The target was a bacterial nucleoside 2-deoxyribosyltransferase, an enzyme that moves deoxyribose between nucleobases.

Target sequence: MAKNKVIYLSGPIMDEHLGEARAWREKAKELLRGEFKLLDPMRRKFEDHQVDSSNEIVEFDLQDIRDADIILVNYNKPSIGTSMEVFYAAHNLGKFVVAFSPFEFKDCSPWMVRYCTKILPSLESSCSYIINHFSSDIDRYE

The binder was a 114-residue nanobody, starting as: QVQLVESGGGLVQAGGSLRLSCAASGSTFNIAYMGWYRQAPGKQRELVAAIFRSGKINYADSVKGRFTLSRDNAKNTVYLQMNSLKPEDTAVYYCNVLKDEIYWGQGTQVTVSS

Computed backbone of the complex, before any changes:
Amino acid sequence: MAKNKVIYLSGPIMDEHLGEARAWREKAKELLRGEFKLLDPMRRKFEDHQVDSSNEIVEFDLQDIRDADIILVNYNKPSIGTSMEVFYAAHNLGKFVVAFSPFEFKDCSPWMVRYCTKILPSLESSCSYIINHFSSDIDRYE
Amino acid sequence: QVQLVESGGGLVQAGGSLRLSCAASGSTFNIAYMGWYRQAPGKQRELVAAIFRSGKINYADSVKGRFTLSRDNAKNTVYLQMNSLKPEDTAVYYCNVLKDEIYWGQGTQVTVSS
Repeated sequence: MAKNKVIYLSGPIMDEHLGEARAWREKAKELLRGEFKLLDPMRRKFEDHQVDSSNEIVEFDLQDIRDADIILVNYNKPSIGTSMEVFYAAHNLGKFVVAFSPFEFKDCSPWMVRYCTKILPSLESSCSYIINHFSSDIDRYE
Repeated sequence: QVQLVESGGGLVQAGGSLRLSCAASGSTFNIAYMGWYRQAPGKQRELVAAIFRSGKINYADSVKGRFTLSRDNAKNTVYLQMNSLKPEDTAVYYCNVLKDEIYWGQGTQVTVSS
């Protein structure tokens, strides 16, 4: 019995930009829920950013990556944390990594080109790609 | 690239039924899903139902058991059967398609009188 594949929602989460971090993740859930299960790292109330909790945040995020089948990456603004998650997911774990980025392919970092399975221009195109790639082929449109 | 033609809206008494349809035309390969959203005055647009390429359907909790989404793949058309309508279902209903981006229909008004 097939279960829904699991998507981890990777991208920057910064106190001063929590609204932006939530917005794209909520849109991703809206587009993907029903076909996929979503692991959103923001579910863990990390708005409380004590120094002594940083190891827990990282370990929980790494565990989510291990539990996911697919990593959906918001790379609109590159960040150290997101880049490290991509590396871990792809290099160490061989996960399927889809990133969306405003950069043209020729302007993407060699690291992102090497480790992303697919780089697409938007959240919507990334979600569409994931749906089409991982859907069963019960119906096809011409 | 994709054009959406909606029909079936109107005025209905509470407890009544309506059937919306939405036909997609143009560049329709690789449509990831087709569905319906709605927006009441002064409220944010919300998902009503969407049918994925796989045939799986996602319903909003507020409409489960009352609304049924179905698809005719040969015509690239989805139908939303809305039963047991309530005044809170009053909204503009928008068909949408996810492909390379989200394509929207013009919207059709559904008004449920008490």

The site joined two parts of the target: a helix end and loop spanning E30 to E35, with N4 nearby, and a largely helical stretch from S122 to I138. Numbering is sequential along each chain and follows no antibody scheme. All structures and binding changes here were computed from predicted interfaces, not measured.

Round 1 tried K56->F in CDR2, where the lysine hydrogen-bonded to target N4 and lay against target E35. The substitution greatly weakened predicted affinity. The binder could no longer be placed reliably, perhaps because phenylalanine offered neither a hydrogen bond nor a positive charge to this polar patch.

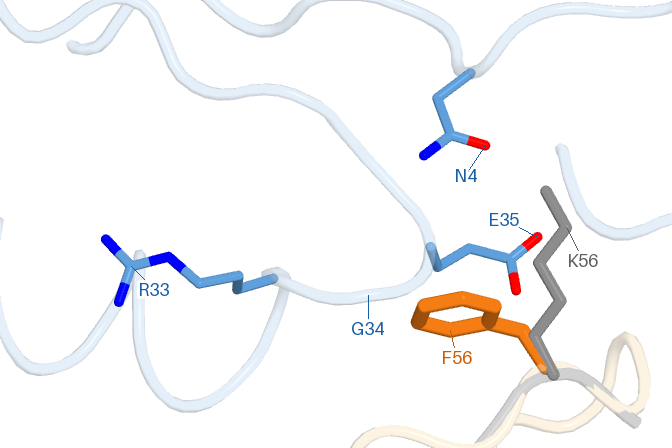
K56->F laid onto the earlier pose near target N4 and E35, with the old side chain gray, the new one orange and target residues blue. Here and below, any dashes link polar atoms that lie close in one sampled model; the discussion ignores those that don't recur across predictions.

Round 2 made Y33->F in CDR1, removing the hydroxyl from a ring that rested on target L31. Taken on its own, it appeared binding-neutral in the model and was not kept. The pose changed, with F33 now against target E124, S125 and S128, so the tie said little about the hydroxyl's original role.

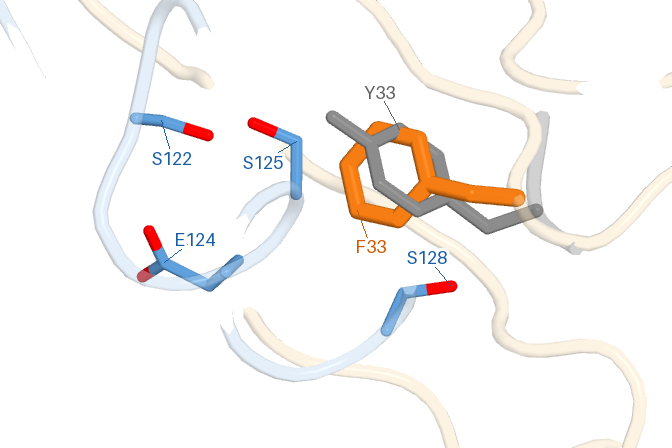
Y33->F near target E124, S125 and S128, with the old binder laid onto the new pose.

Round 3 introduced K99->G in CDR3, at a residue whose backbone hydrogen-bonded to target S128. Against the current lead, it lost heavily on predicted binding. Glycine kept that bond, so the contacts did not explain the loss; a more flexible loop was one possibility.

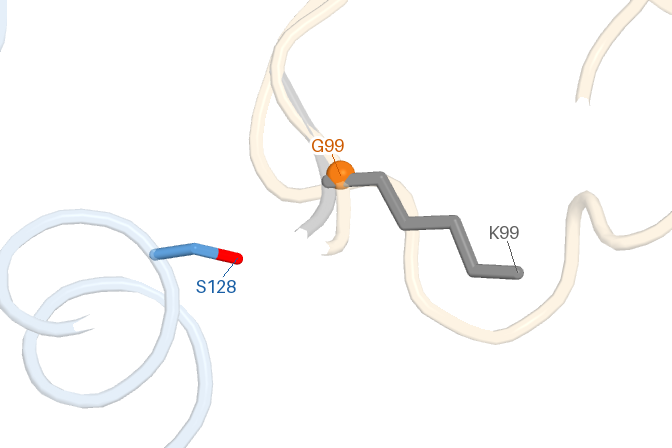
K99->G beside target S128.

Round 4 tested A32->R in CDR1, where the alanine sat against target S128 and I131. Modelled binding deteriorated sharply. No dependable pose emerged, suggesting that a space suited to a methyl group could not hold a long, charged side chain.

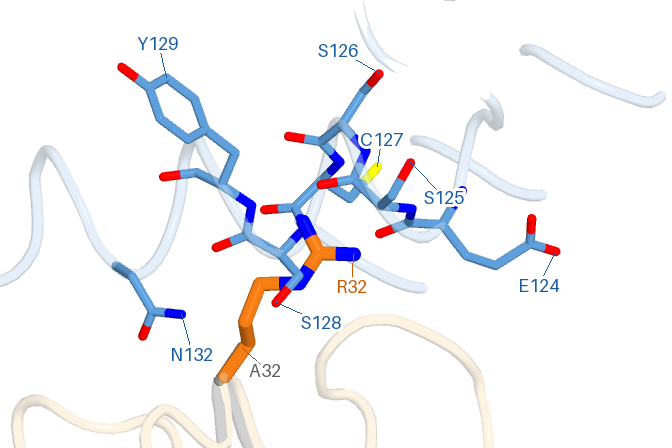
A32->R laid onto the earlier pose, near target E124, S128 and N132.

Round 5 made F52->L in CDR2. The phenylalanine spanned both parts of the site, touching target L31 through E35 as well as I131. Predicted binding strength shrank greatly. The variant's placement was uncertain, and leucine probably lacked the broad, flat surface needed to cover this patch.

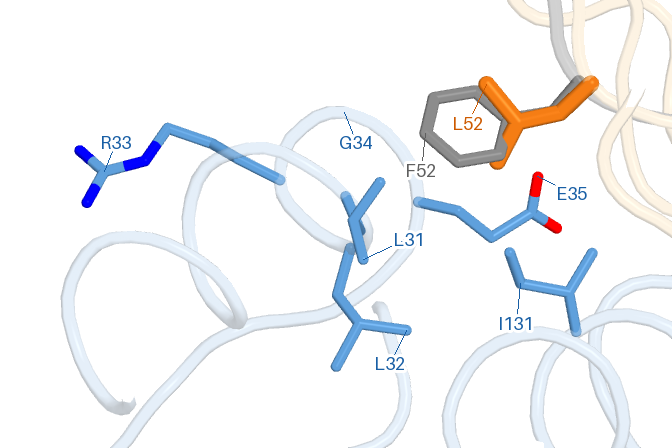
F52->L among target L31 through E35 and I131.

Round 6 tried F52->Y, adding a hydroxyl to the same ring between the target's loop and I131. This improved predicted affinity, and the variant became the current lead. Y52 hydrogen-bonded to the backbone of target L31 and retained much of the packing. Elsewhere, binder R53 gained a salt bridge to target D137, while binder N58 lost its bond to the backbone of target R33. The new polar contacts plausibly outweighed that loss.

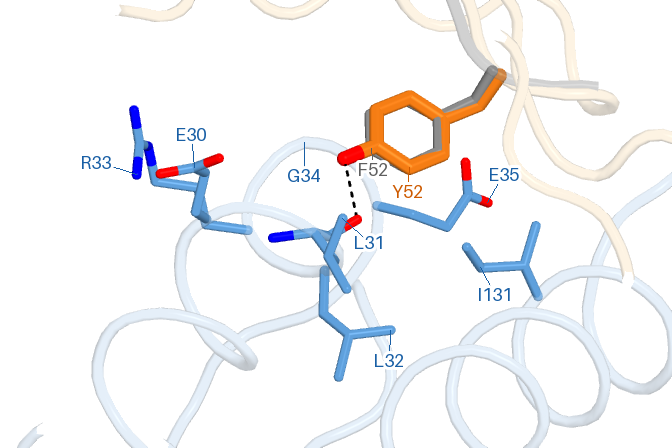
F52->Y with target L31, G34, E35 and I131.

Round 7 combined N30->R in CDR1 with L98->V in CDR3. The N30 backbone had hydrogen-bonded to target N132, and L98 had leaned on target E124 and S128. Together, the substitutions appeared to disfavor modelled binding strongly. No reliable pose remained. Valine may have been too short to reach the helix, but its effect could not be separated from the arginine's.

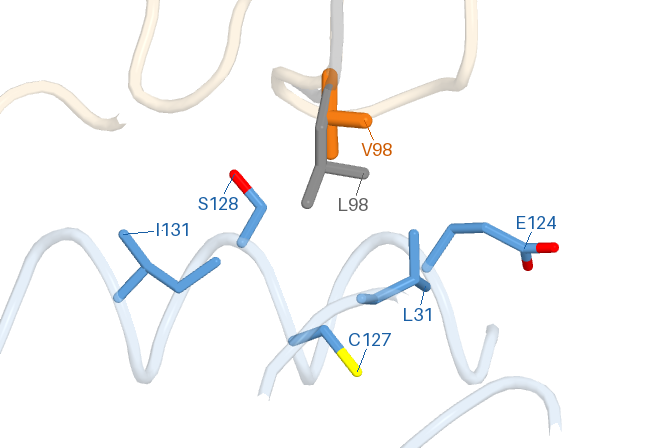
L98->V laid onto the earlier pose, near target E124, S128 and I131.

Round 8 paired N30->L with I31->Q in CDR1, where N30 made its backbone bond to target N132 and I31 only grazed that residue. Against the current lead, the pair was predicted to lose by a wide margin. The complex was too uncertain to interpret, though either change might have reshaped the loop.

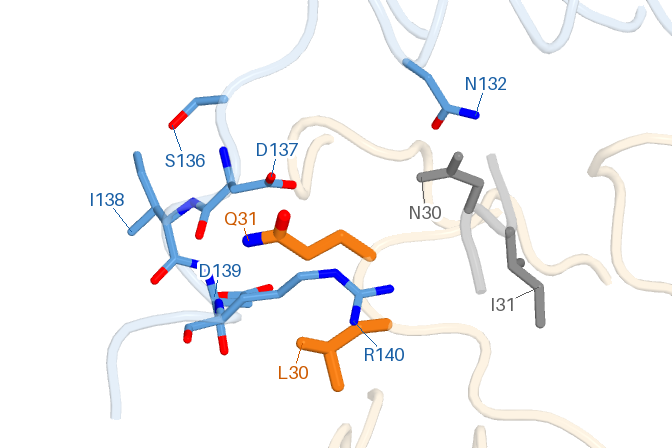
N30->L and I31->Q laid onto the earlier pose, near target N132 and S136 through R140.

Round 9 made L98->Q alone, replacing the leucine that lay along target E124 and S128. Computed binding deteriorated severely, and no trustworthy pose was found. Glutamine has ample reach but a polar tip, so the position likely depended on nonpolar packing.

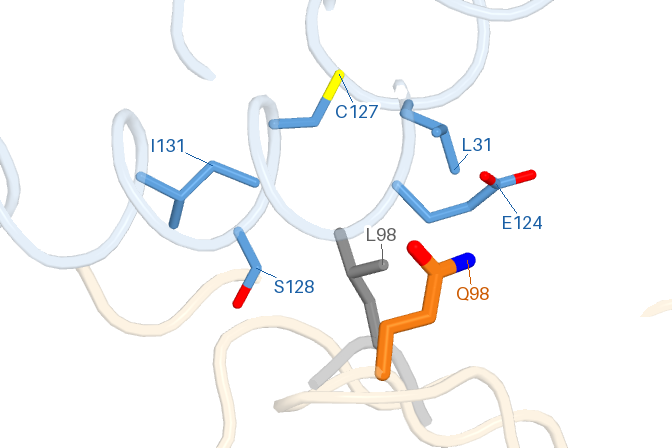
L98->Q laid onto the earlier pose, near target L31, E124, S128 and I131.

Round 10 applied K99->G to the lead carrying Y52, in which the K99 backbone still bonded to target S128. Predicted binding strength fell steeply. The backbone bond survived again, but binder R53 lost its salt bridge to target D137. Similar results in both backgrounds suggested that glycine itself suited this loop poorly.

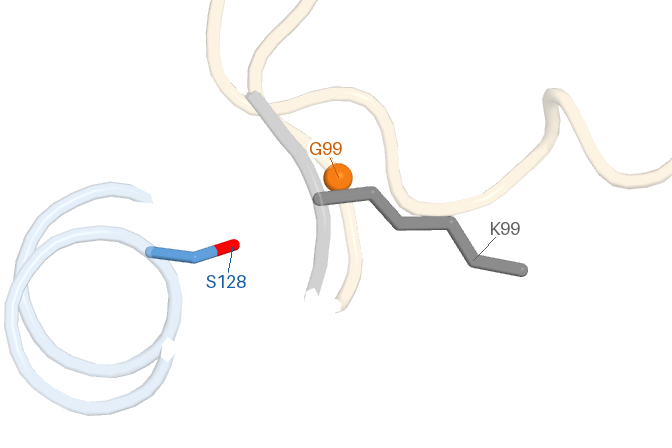
K99->G next to target S128.

Round 11 combined Y52->R and N58->V in CDR2. Y52 had bonded to the target L31 backbone and covered target L31, G34, E35 and I131, while N58 touched target G34. The pair greatly weakened predicted affinity and left the binder without a credible placement. Loss of the aromatic ring was a likely cause, as in round 5, although the valine could have contributed.

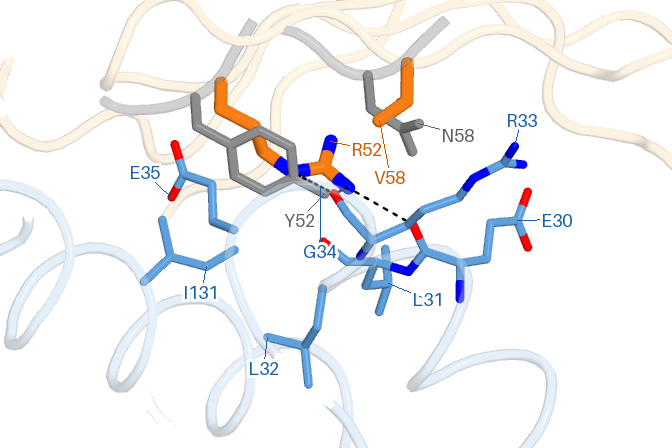
Y52->R and N58->V near target E30 through E35 and I131.

Round 12 tested K99->A, again at the backbone contact with target S128. Taken on its own, it appeared to disfavor binding in the model, though less than glycine had. The backbone bond held, and the bridge from binder R53 to target D137 was lost. Alanine may have restrained the loop better than glycine while still lacking something lysine supplied, such as length or charge.

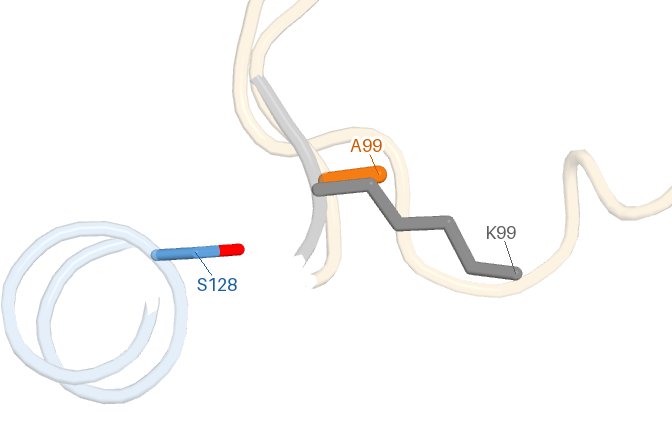
K99->A beside target S128.

Round 13 paired Y52->F with K56->D, changing the ring bonded to the target L31 backbone and the lysine that met target N4 and E35. The variant lost to the current lead on predicted binding. F52 still touched target G34, E35 and I131, but the hydrogen bonds at both positions were gone, and D56 placed a negative charge beside target E35. Repulsion was a plausible cause, though the pairing did not isolate it.

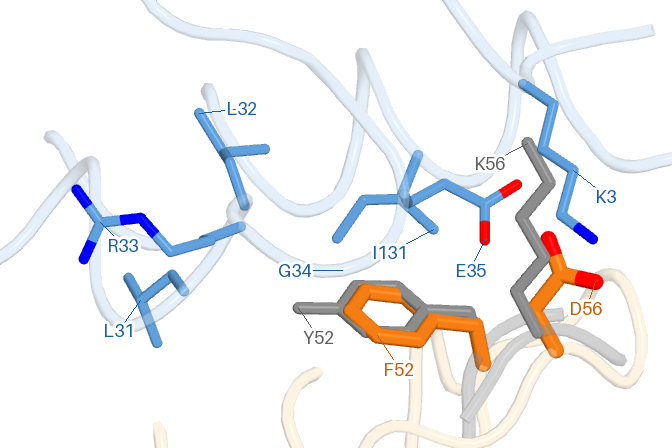
Y52->F and K56->D near target L31, G34, E35 and I131.

Round 14 made Y33->R in CDR1, replacing the tyrosine resting on target L31. Modelled binding improved, and this variant, still carrying Y52, became the current lead. Binder R33 kept the L31 contact and hydrogen-bonded to the backbones of target E30 and L31. Carbonyls exposed at a helix end are good partners for arginine, which probably explained the gain. It came despite the loss of the bridge between binder R53 and target D137.

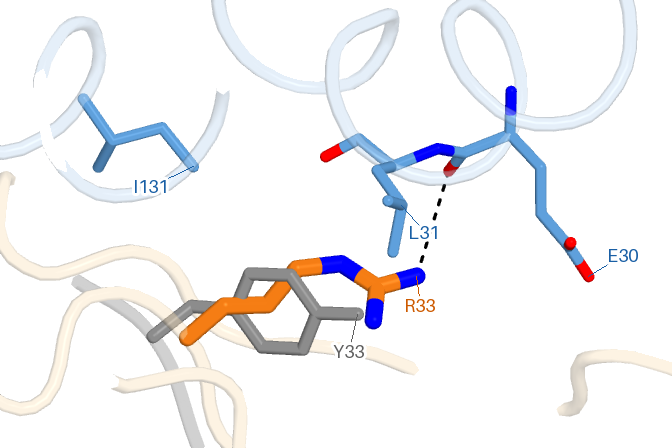
Y33->R with target E30, L31 and I131.

Round 15 combined Y52->F with I102->T in CDR3. In the current lead, Y52 bonded to the backbones of target L31 and G34, and I102 lay against target E124. Predicted binding strength grew, and both substitutions were carried forward. F52 covered target L31 through E35 and I131, T102 only brushed target E124, and binder N58 regained its packing and backbone bond with target R33. A better fit along the target loop may have offset the missing hydroxyl, but neither substitution could be credited alone.

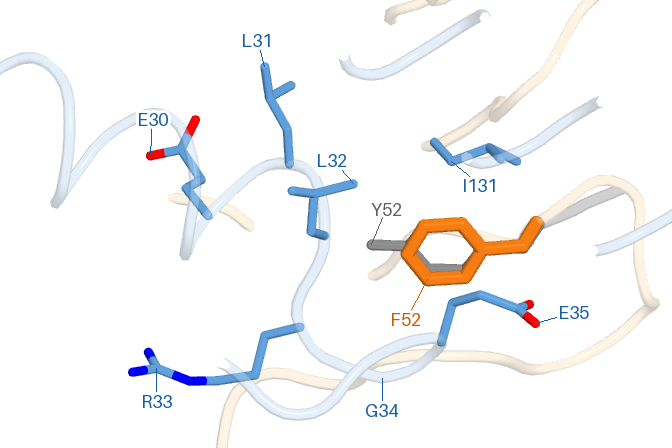
Y52->F among target E30 through E35 and I131.

Round 16 tried R33->H with K56->T. Binder R33 had bonded to the target E30 and L31 backbones, while K56 bonded to target N4 and by now formed a salt bridge with target E35. The pair weakened predicted affinity and was not kept. H33 bonded only to the target L31 backbone, and T56 touched target G34 and hydrogen-bonded to E35. Binder L47 gained contact with target E30, but binder F52 and R53 lost contact with target G34 and N132, respectively. The shorter, largely uncharged replacements probably served this region less well, with the share of each unresolved.

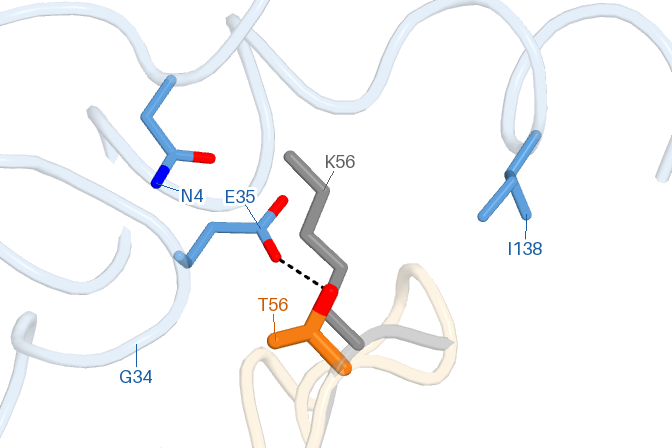
K56->T near target N4, G34, E35 and I138.

The best design overall came from round 15 and differed from the start by Y33->R and I102->T, position 52 having returned to phenylalanine. Its interface was modelled with confidence, and its predicted binding was far better than that of the starting nanobody.

Final sequence: QVQLVESGGGLVQAGGSLRLSCAASGSTFNIARMGWYRQAPGKQRELVAAIFRSGKINYADSVKGRFTLSRDNAKNTVYLQMNSLKPEDTAVYYCNVLKDETYWGQGTQVTVSS

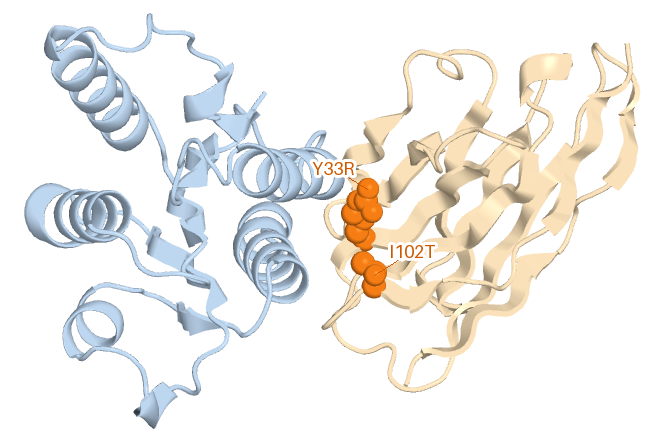
The whole final complex, with the target pale blue, the binder pale orange and the side chains from Y33->R and I102->T as orange spheres.

The predictions favored an aromatic ring at binder position 52, bridging the target's L31 to E35 segment and I131, with the choice of phenylalanine or tyrosine depending on the accompanying residues. Around it they favored long, positive side chains: arginine at binder 33 for the backbone of target E30 and L31, and lysine at binder 56 for target N4 and E35. Binder Y37, S54 and N58 added hydrogen bonds to target E30, E35 and R33, respectively, though none was varied alone. Along the target helix bearing S128, the model preferred the binder's small A32, nonpolar L98 and original K99, and it accepted threonine at 102 alongside F52.

The binder changes to avoid, on these predictions, were removing the ring at 52, putting arginine at 32 or glutamine at 98, and trimming 99 to glycine or alanine, even though its contact ran through the backbone. Every variant that replaced binder K56 or N30 also fared worse, although N30 was only ever changed together with another residue.